# Substitutions in a minibinder against a bacterial HEPN domain protein

A loop tryptophan is the most distinctive residue of this site on a bacterial MAE-28990/MAE-18760-like HEPN domain-containing protein. The rest is largely helical, mixing nonpolar and charged side chains. All structures and outcomes below came from computation, and none was checked by experiment.

Target sequence: MKLNQAAFDVGQLAERLSQGYYAHLAAISVATDPRAAQLAPQIQPGQIVPVADVKRKDGTAHVFHFLHFLSLASSDDLIAAELERVWFAGTLLRVGDALAQHQYFDRAPELELLRHLRNGIAHGNRFRIDNPSSLTKFPAHNRLAWIRSDLKSDFEIEPALNGTEVLFSFMEPGDILDLLMSIGLYLIRMGNGDPLRP

Starting binder, 88 residues: MKNLENFDSEKMLEKFKKFANKIIDDYLSSDMEFEDFLEDFEKRLKEFLKERFGEPEDEEEKKAFRKMLDFYYHQGMMILHRKLAKRR

This is the structural model for those sequences.
Amino acid sequence: MKLNQAAFDVGQLAERLSQGYYAHLAAISVATDPRAAQLAPQIQPGQIVPVADVKRKDGTAHVFHFLHFLSLASSDDLIAAELERVWFAGTLLRVGDALAQHQYFDRAPELELLRHLRNGIAHGNRFRIDNPSSLTKFPAHNRLAWIRSDLKSDFEIEPALNGTEVLFSFMEPGDILDLLMSIGLYLIRMGNGDPLRP
Amino acid sequence: MKNLENFDSEKMLEKFKKFANKIIDDYLSSDMEFEDFLEDFEKRLKEFLKERFGEPEDEEEKKAFRKMLDFYYHQGMMILHRKLAKRR
Repeated sequence: MKLNQAAFDVGQLAERLSQGYYAHLAAISVATDPRAAQLAPQIQPGQIVPVADVKRKDGTAHVFHFLHFLSLASSDDLIAAELERVWFAGTLLRVGDALAQHQYFDRAPELELLRHLRNGIAHGNRFRIDNPSSLTKFPAHNRLAWIRSDLKSDFEIEPALNGTEVLFSFMEPGDILDLLMSIGLYLIRMGNGDPLRP
Repeated sequence: MKNLENFDSEKMLEKFKKFANKIIDDYLSSDMEFEDFLEDFEKRLKEFLKERFGEPEDEEEKKAFRKMLDFYYHQGMMILHRKLAKRR
């Protein structure tokens, strides 16, 4: 059994971020409940509304009207959509950068799929397939993922995708979560020295 | 499928966890190939769900069954992942 600490660590990262999204959704669901206002911070002396703060490096803080911004998840669909886009863009960049530090390990198809997603996000959310012939040597798809095809959709990077939009025209949030979970399991097995798919 | 209106999700989740932990622990103690384990797990999960909810008969029931299968399969894989992480 040959251990690979780097694969283990990146696999754990991918798993945590996929779970973090579900935790984020649960928090947003609570925030849209009218009863969530009852959880506001206590009103401090000299204030007439509940406030919260965001610390600056120098220790000073932005102070903001807590209840005003608590309602944004239910009252401004454009802000909610942008926050979801930021979450997945940031997640794919974070996992992609961790993979890139190790040359995407064995460059298995789902790792290559994530590489193309990450590269497109870094270039204006549009696929950049500069060398389409490399797809023959390093295919990028999820067909060998841990989830059988009847429980997931199939995705493959093809040259015709070049210049087309990544999020969320190519994959929806659920498809990205499936990919992250599959990569997490694949890499934790690699980290433990378990046999991998050929 | 029957008994969906009488479904106790907390009791069902506890039964599922016992089911999944047993199967995953047996796999981890065995020489079973990973891909064979995945197929076995899904097969036994389908049987587990059918025993408790009945065979899906029409398209609406088959769709509902697929959603349940997807949910519990992901729960099982989260358990597997955590157990694999603890083996180190």

The binder met the target through helices 2 and 3. Each mutant carried two binder substitutions and was compared with the running best, initially the starting design.

## H to W at position 74 and H to F at position 81

Computed binding went up, and this mutant became the running best. On helix 3, H74 had only grazed target D178 and M181, whereas W74 packed against both and L177. F81 kept the histidine's contacts with target E15, G184 and I188 and added G11, Q12 and L185. Larger, less polar rings probably covered these helices better, with the glycines leaving room for close approach.

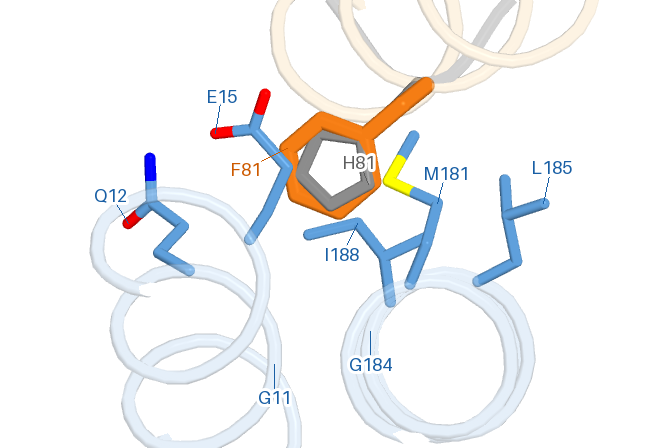
H to F at position 81 near target G11, E15, G184 and I188, with the old side chain gray, the new one orange and target residues blue. Throughout, dashed lines are the polar contacts of just the one model drawn; the text counts only contacts that most of the models share.

## K to M at position 46 and L to A at position 84

The predicted loss was large. Position 46, on helix 2, had no lasting target contact with either residue. On helix 3, A84 kept the backbone hydrogen bond to target N192 but lost the leucine's packing on I188, a plausible cause. Binder L69 also left target R148.

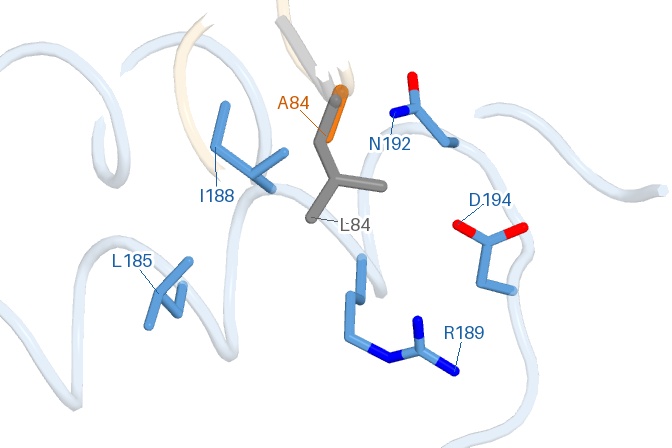
L to A at position 84 near target I188 and N192.

## E to S at position 33 and E to R at position 51

Computed binding held level. Neither loop position 33 nor helix 2 position 51 engaged the target before or after. A salt bridge appeared between binder K46 and target D150 without evident benefit, and the mutant was not kept.

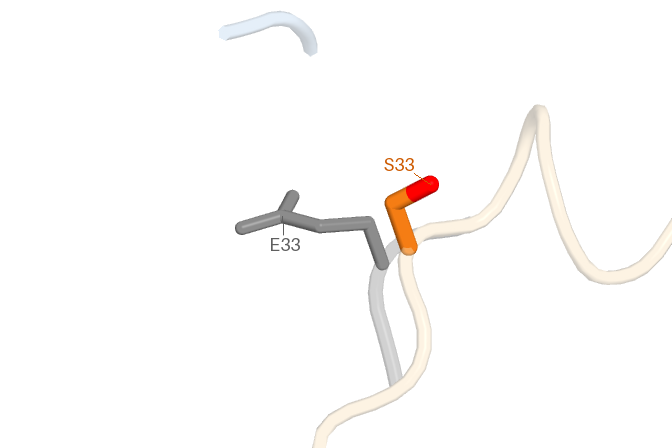
E to S at position 33, with no target residue close enough to draw.

## Y to R at position 73 and M to F at position 77

No clear gain or loss was predicted, so the running best stood. Both original helix 3 residues had packed on target W146. R73 instead formed a salt bridge with target D150, and F77 lay against target I147. Binder E35 gained a hydrogen bond to W146, while packing on target R148 and D178 was lost, so the changes may have cancelled.

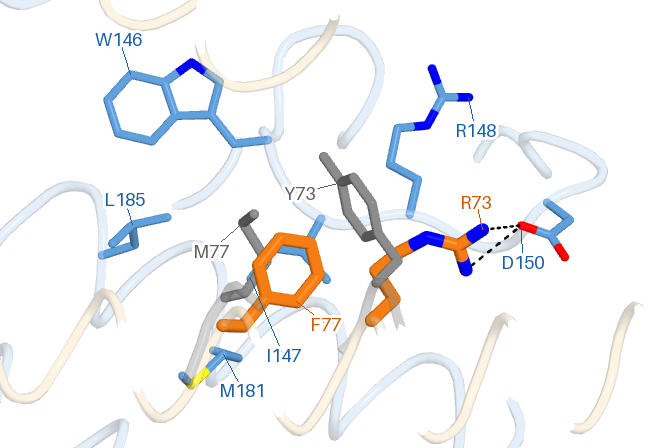
Y to R at position 73 and M to F at position 77 near target W146, I147 and D150.

## F to Y at position 34 and F to Y at position 81

Computed binding fell sharply, and the mutant could not be placed reliably on the target. F34, on helix 2, had rested on target R189, and F81 had sat among target residues including G11, G184 and I188. An added hydroxyl might have been crowded or buried without a partner, but no trustworthy contacts were available to show this.

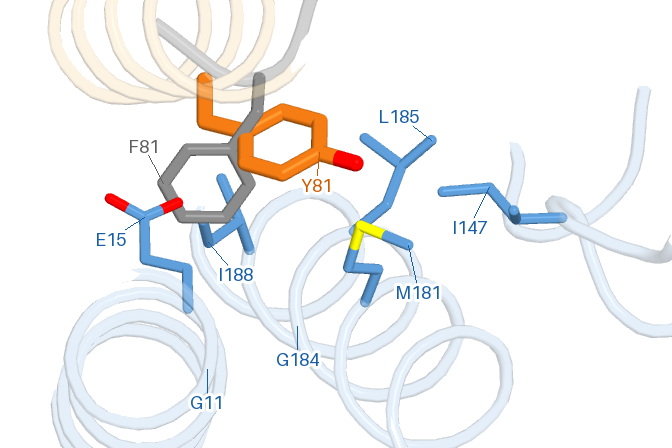
F to Y at position 81 near target G11, G184 and I188.

## R to L at position 66 and R to Y at position 88

This pair gave a predicted loss. On helix 3, L66 brushed target D150 and L151, where the arginine had made no persistent contact. At the binder's C terminus, Y88 kept the hydrogen bond to target Q5 and packing on F8, and added packing on K2 and Q5. Apart from binder L69 leaving target R148, the contacts offered little explanation.

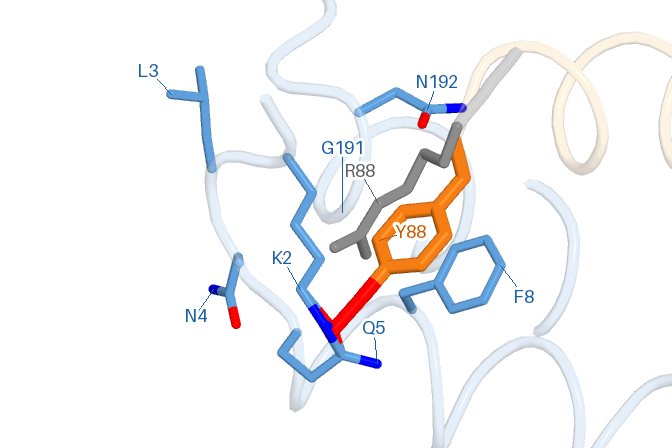
R to Y at position 88 near target K2, Q5 and F8.

## F to E at position 81 and R to H at position 88

Computed binding went down. E81 kept only target E15 and I188 of the ring's partners and put a negative charge beside E15, suggesting both repulsion and poorer packing. H88 retained target Q5 and F8 and added hydrogen bonds to N192 and the G191 backbone, which evidently did not compensate.

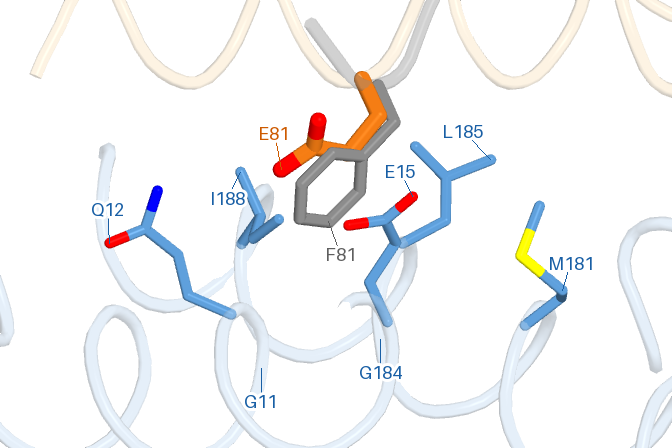
F to E at position 81 near target E15 and I188.

## W to H at position 74 and A to L at position 85

A loss was predicted. The restored H74 hydrogen-bonded to target D178 and packed on W146 and M181, but gave up the tryptophan's packing on L177 and D178. Near the end of helix 3, L85 added target Q12 to the alanine's F8 and I188, while binder F81 lost Q12. The smaller ring or crowding by the leucine could have been responsible.

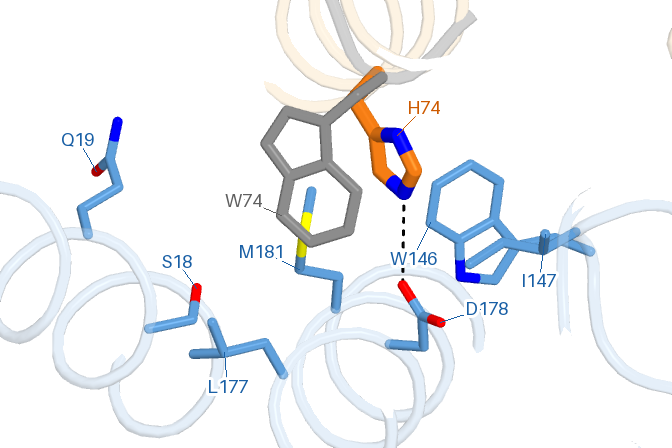
W to H at position 74 near target L177, D178 and M181.

## F to L at position 34 and E to D at position 35

Computed binding dropped steeply. L34 still packed on target R189 and also reached W146. The shorter D35 skimmed W146 in place of the glutamate's faint contacts with target R189 and R197, and binder R87 lost its salt bridge to target D194. A flat ring and a longer acid may have suited these arginines better.

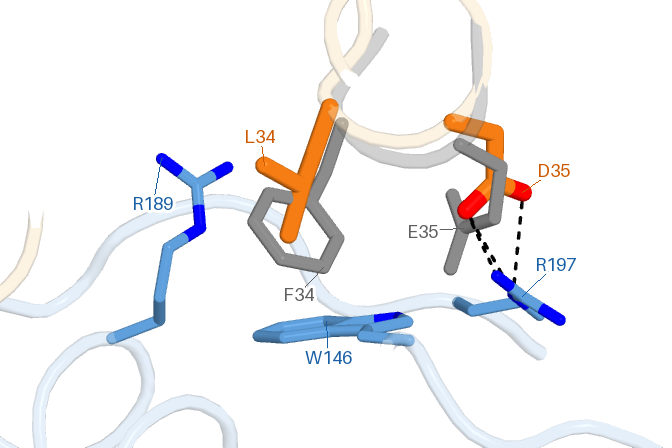
F to L at position 34 and E to D at position 35 near target W146, R189 and R197.

## D to S at position 70 and M to T at position 78

The pair brought a predicted gain and was carried forward. On helix 3, D70 had only brushed target L151, whereas S70 hydrogen-bonded to target D150. T78 replaced the methionine's packing on target Q19 with a hydrogen bond. Small hydroxyl side chains apparently suited these polar partners, and removing an acid near D150 may also have helped.

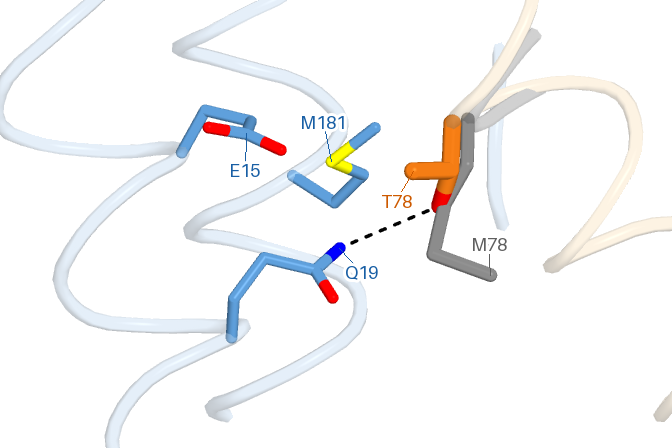
M to T at position 78 near target E15, Q19 and M181.

## M to Y at position 77 and A to W at position 85

A large predicted loss followed, although both residues touched more of the target. Y77 added M181 and L185 to I147, and W85 added F8 and Q12 to I188. However, binder L80 lost target L185, and binder F81 lost target G11 and Q12. The new bulk seemed to displace neighbours that had fitted well.

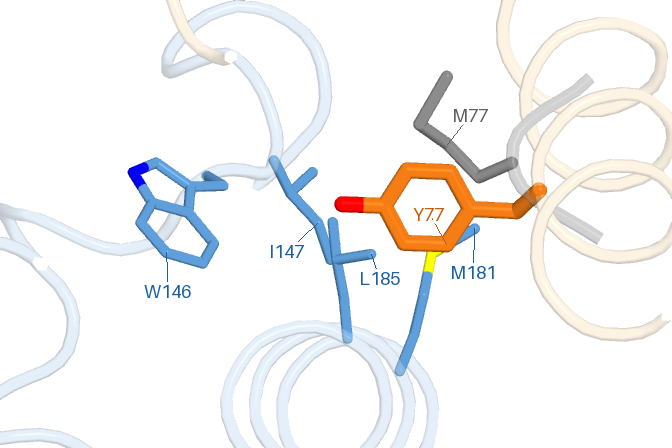
M to Y at position 77 near target I147, M181 and L185.

## L to I at position 38 and Y to I at position 73

Computed binding declined. L38, on helix 2, had packed on target W146, and Y73 had hydrogen-bonded to that residue's backbone. Neither isoleucine held any target contact. Branching close to the backbone, they probably lacked the reach to engage this loop.

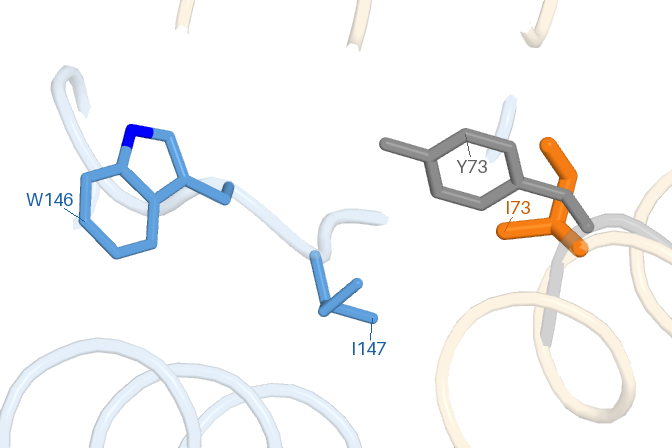
Y to I at position 73 near target W146 and I147.

## E to I at position 39 and M to K at position 77

Computed binding rose, making this mutant the running best. On helix 2, I39 lightly touched target W146, which the glutamate had not engaged. K77 packed on target M181 and L185 instead of the methionine's I147, presumably through its flexible hydrocarbon stem. Binder E35 gained packing on target R197 and binder E42 a hydrogen bond to target S149, while binder R82 lost a salt bridge to target E15. The benefit could not be assigned to either substitution alone.

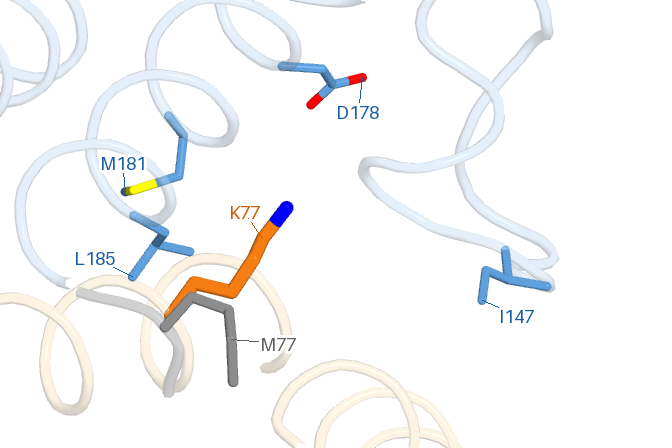
M to K at position 77 near target I147, M181 and L185.

## D to L at position 8 and N to S at position 21

Predicted binding was essentially unchanged, and neither substitution was kept. Position 8, in a loop, and position 21, on helix 1, stayed clear of the target with old and new side chains alike.

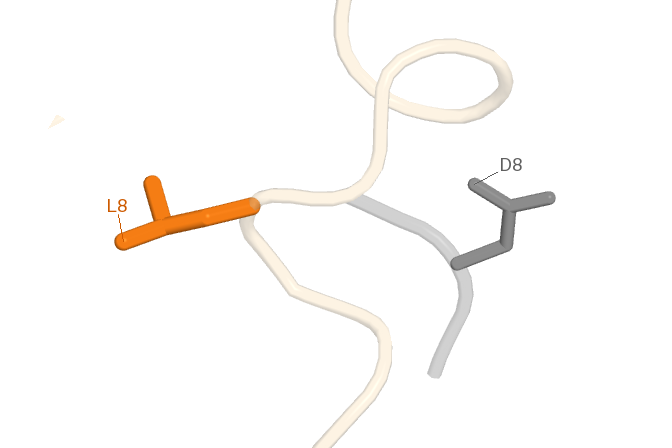
D to L at position 8, with the old binder laid onto the new pose and no target residue close enough to draw.

## F to M at position 81 and A to F at position 85

The predicted loss was severe, and no dependable binding pose emerged. The mutant removed the ring that had lain against target G11, G184 and I188 and put one where A85 had met target F8 and I188. Lost packing or new crowding were possible causes, but the model could not distinguish them.

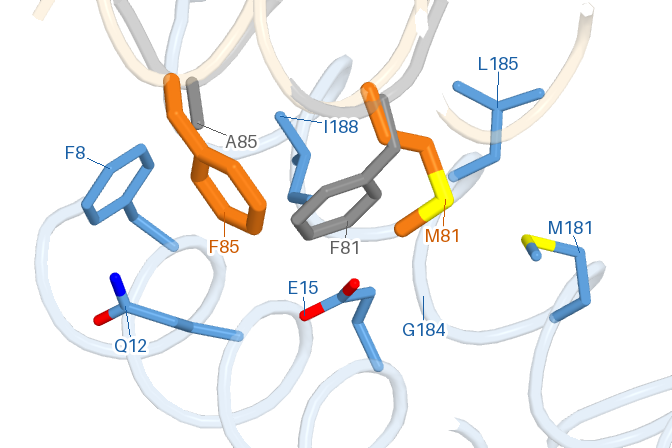
F to M at position 81 and A to F at position 85 near target F8, G184 and I188.

## A to I at position 64 and R to K at position 66

Computed binding stayed about the same, leaving the running best in place. Position 64, on helix 3, remained out of contact. K66 only grazed target D150, whose backbone had accepted a hydrogen bond from R66. Binder R82 regained its salt bridge to target E15, perhaps offsetting this.

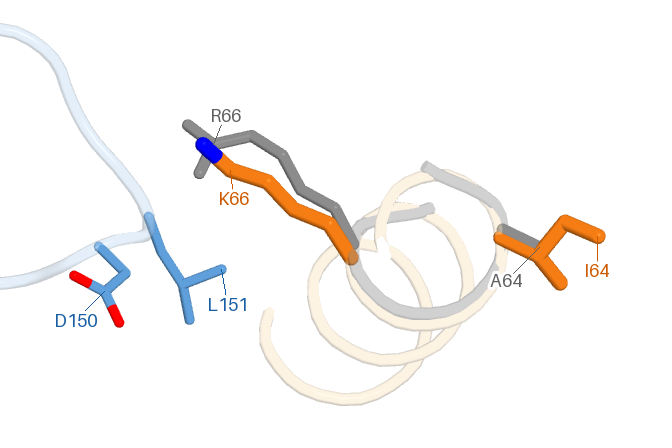
A to I at position 64 and R to K at position 66, with target D150 and L151.

## D to L at position 8 and D to E at position 26

The prediction showed no appreciable shift, and the mutant was set aside. Neither loop position 8 nor helix 1 position 26 made a steady target contact before or after.

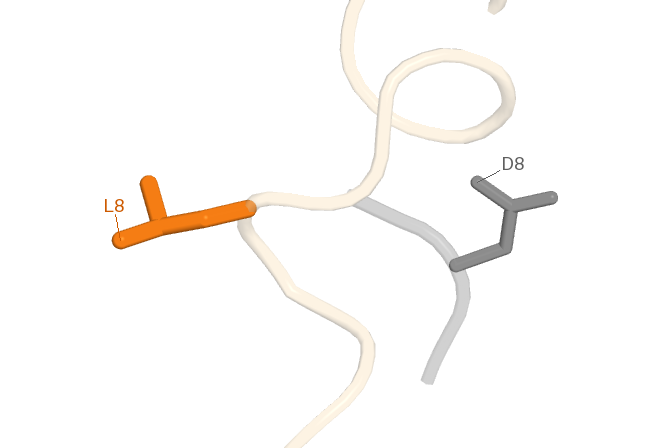
D to L at position 8, with the earlier binder overlaid on the new pose and no target residue within drawing range.

## The final design and what the target favored

The overall best carried I39, S70, W74, K77, T78 and F81. It showed a large predicted gain over the start and a confidently modelled interface.

Final sequence: MKNLENFDSEKMLEKFKKFANKIIDDYLSSDMEFEDFLIDFEKRLKEFLKERFGEPEDEEEKKAFRKMLSFYYWQGKTILFRKLAKRR

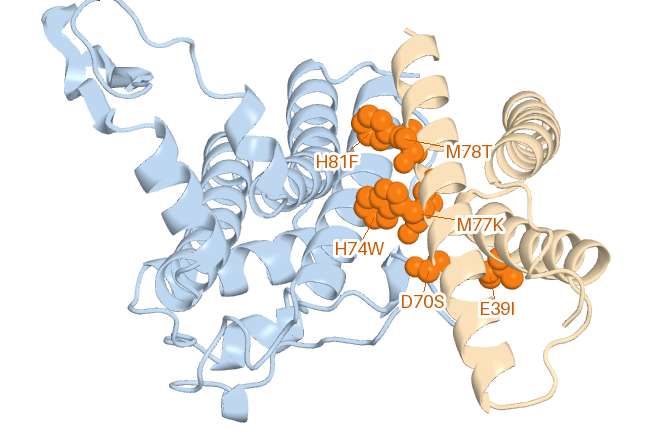
The final complex, with the target pale blue, the binder pale orange and side chains that differ from the start as orange spheres.

Although paired substitutions left individual effects uncertain, the predictions favored a nonpolar core on helix 3. This comprised F81 against target G11, G184 and I188, W74 against target Y22, L177 and M181, and L80 and L84 on target L185 and I188. A small residue was preferred at position 85, where every enlargement accompanied a predicted loss. Position 77 accommodated a flexible lysine, and helix 2 fared best with F34 on target L185 and R189.

Around this core, the models favored small hydroxyl residues at positions 70 and 78, with T78 bonding to target Q19. Binder E35, K46 and R87 complemented the charges of target R197, D150 and D194, respectively, and binder R88 hydrogen-bonded to target Q5. The predictions argued against replacing F34 or F81, especially with an acid beside target E15, and against shrinking W74 or L84 or placing isoleucine at both 38 and 73. Additional contacts were no advantage when they appeared to push established neighbours off the target.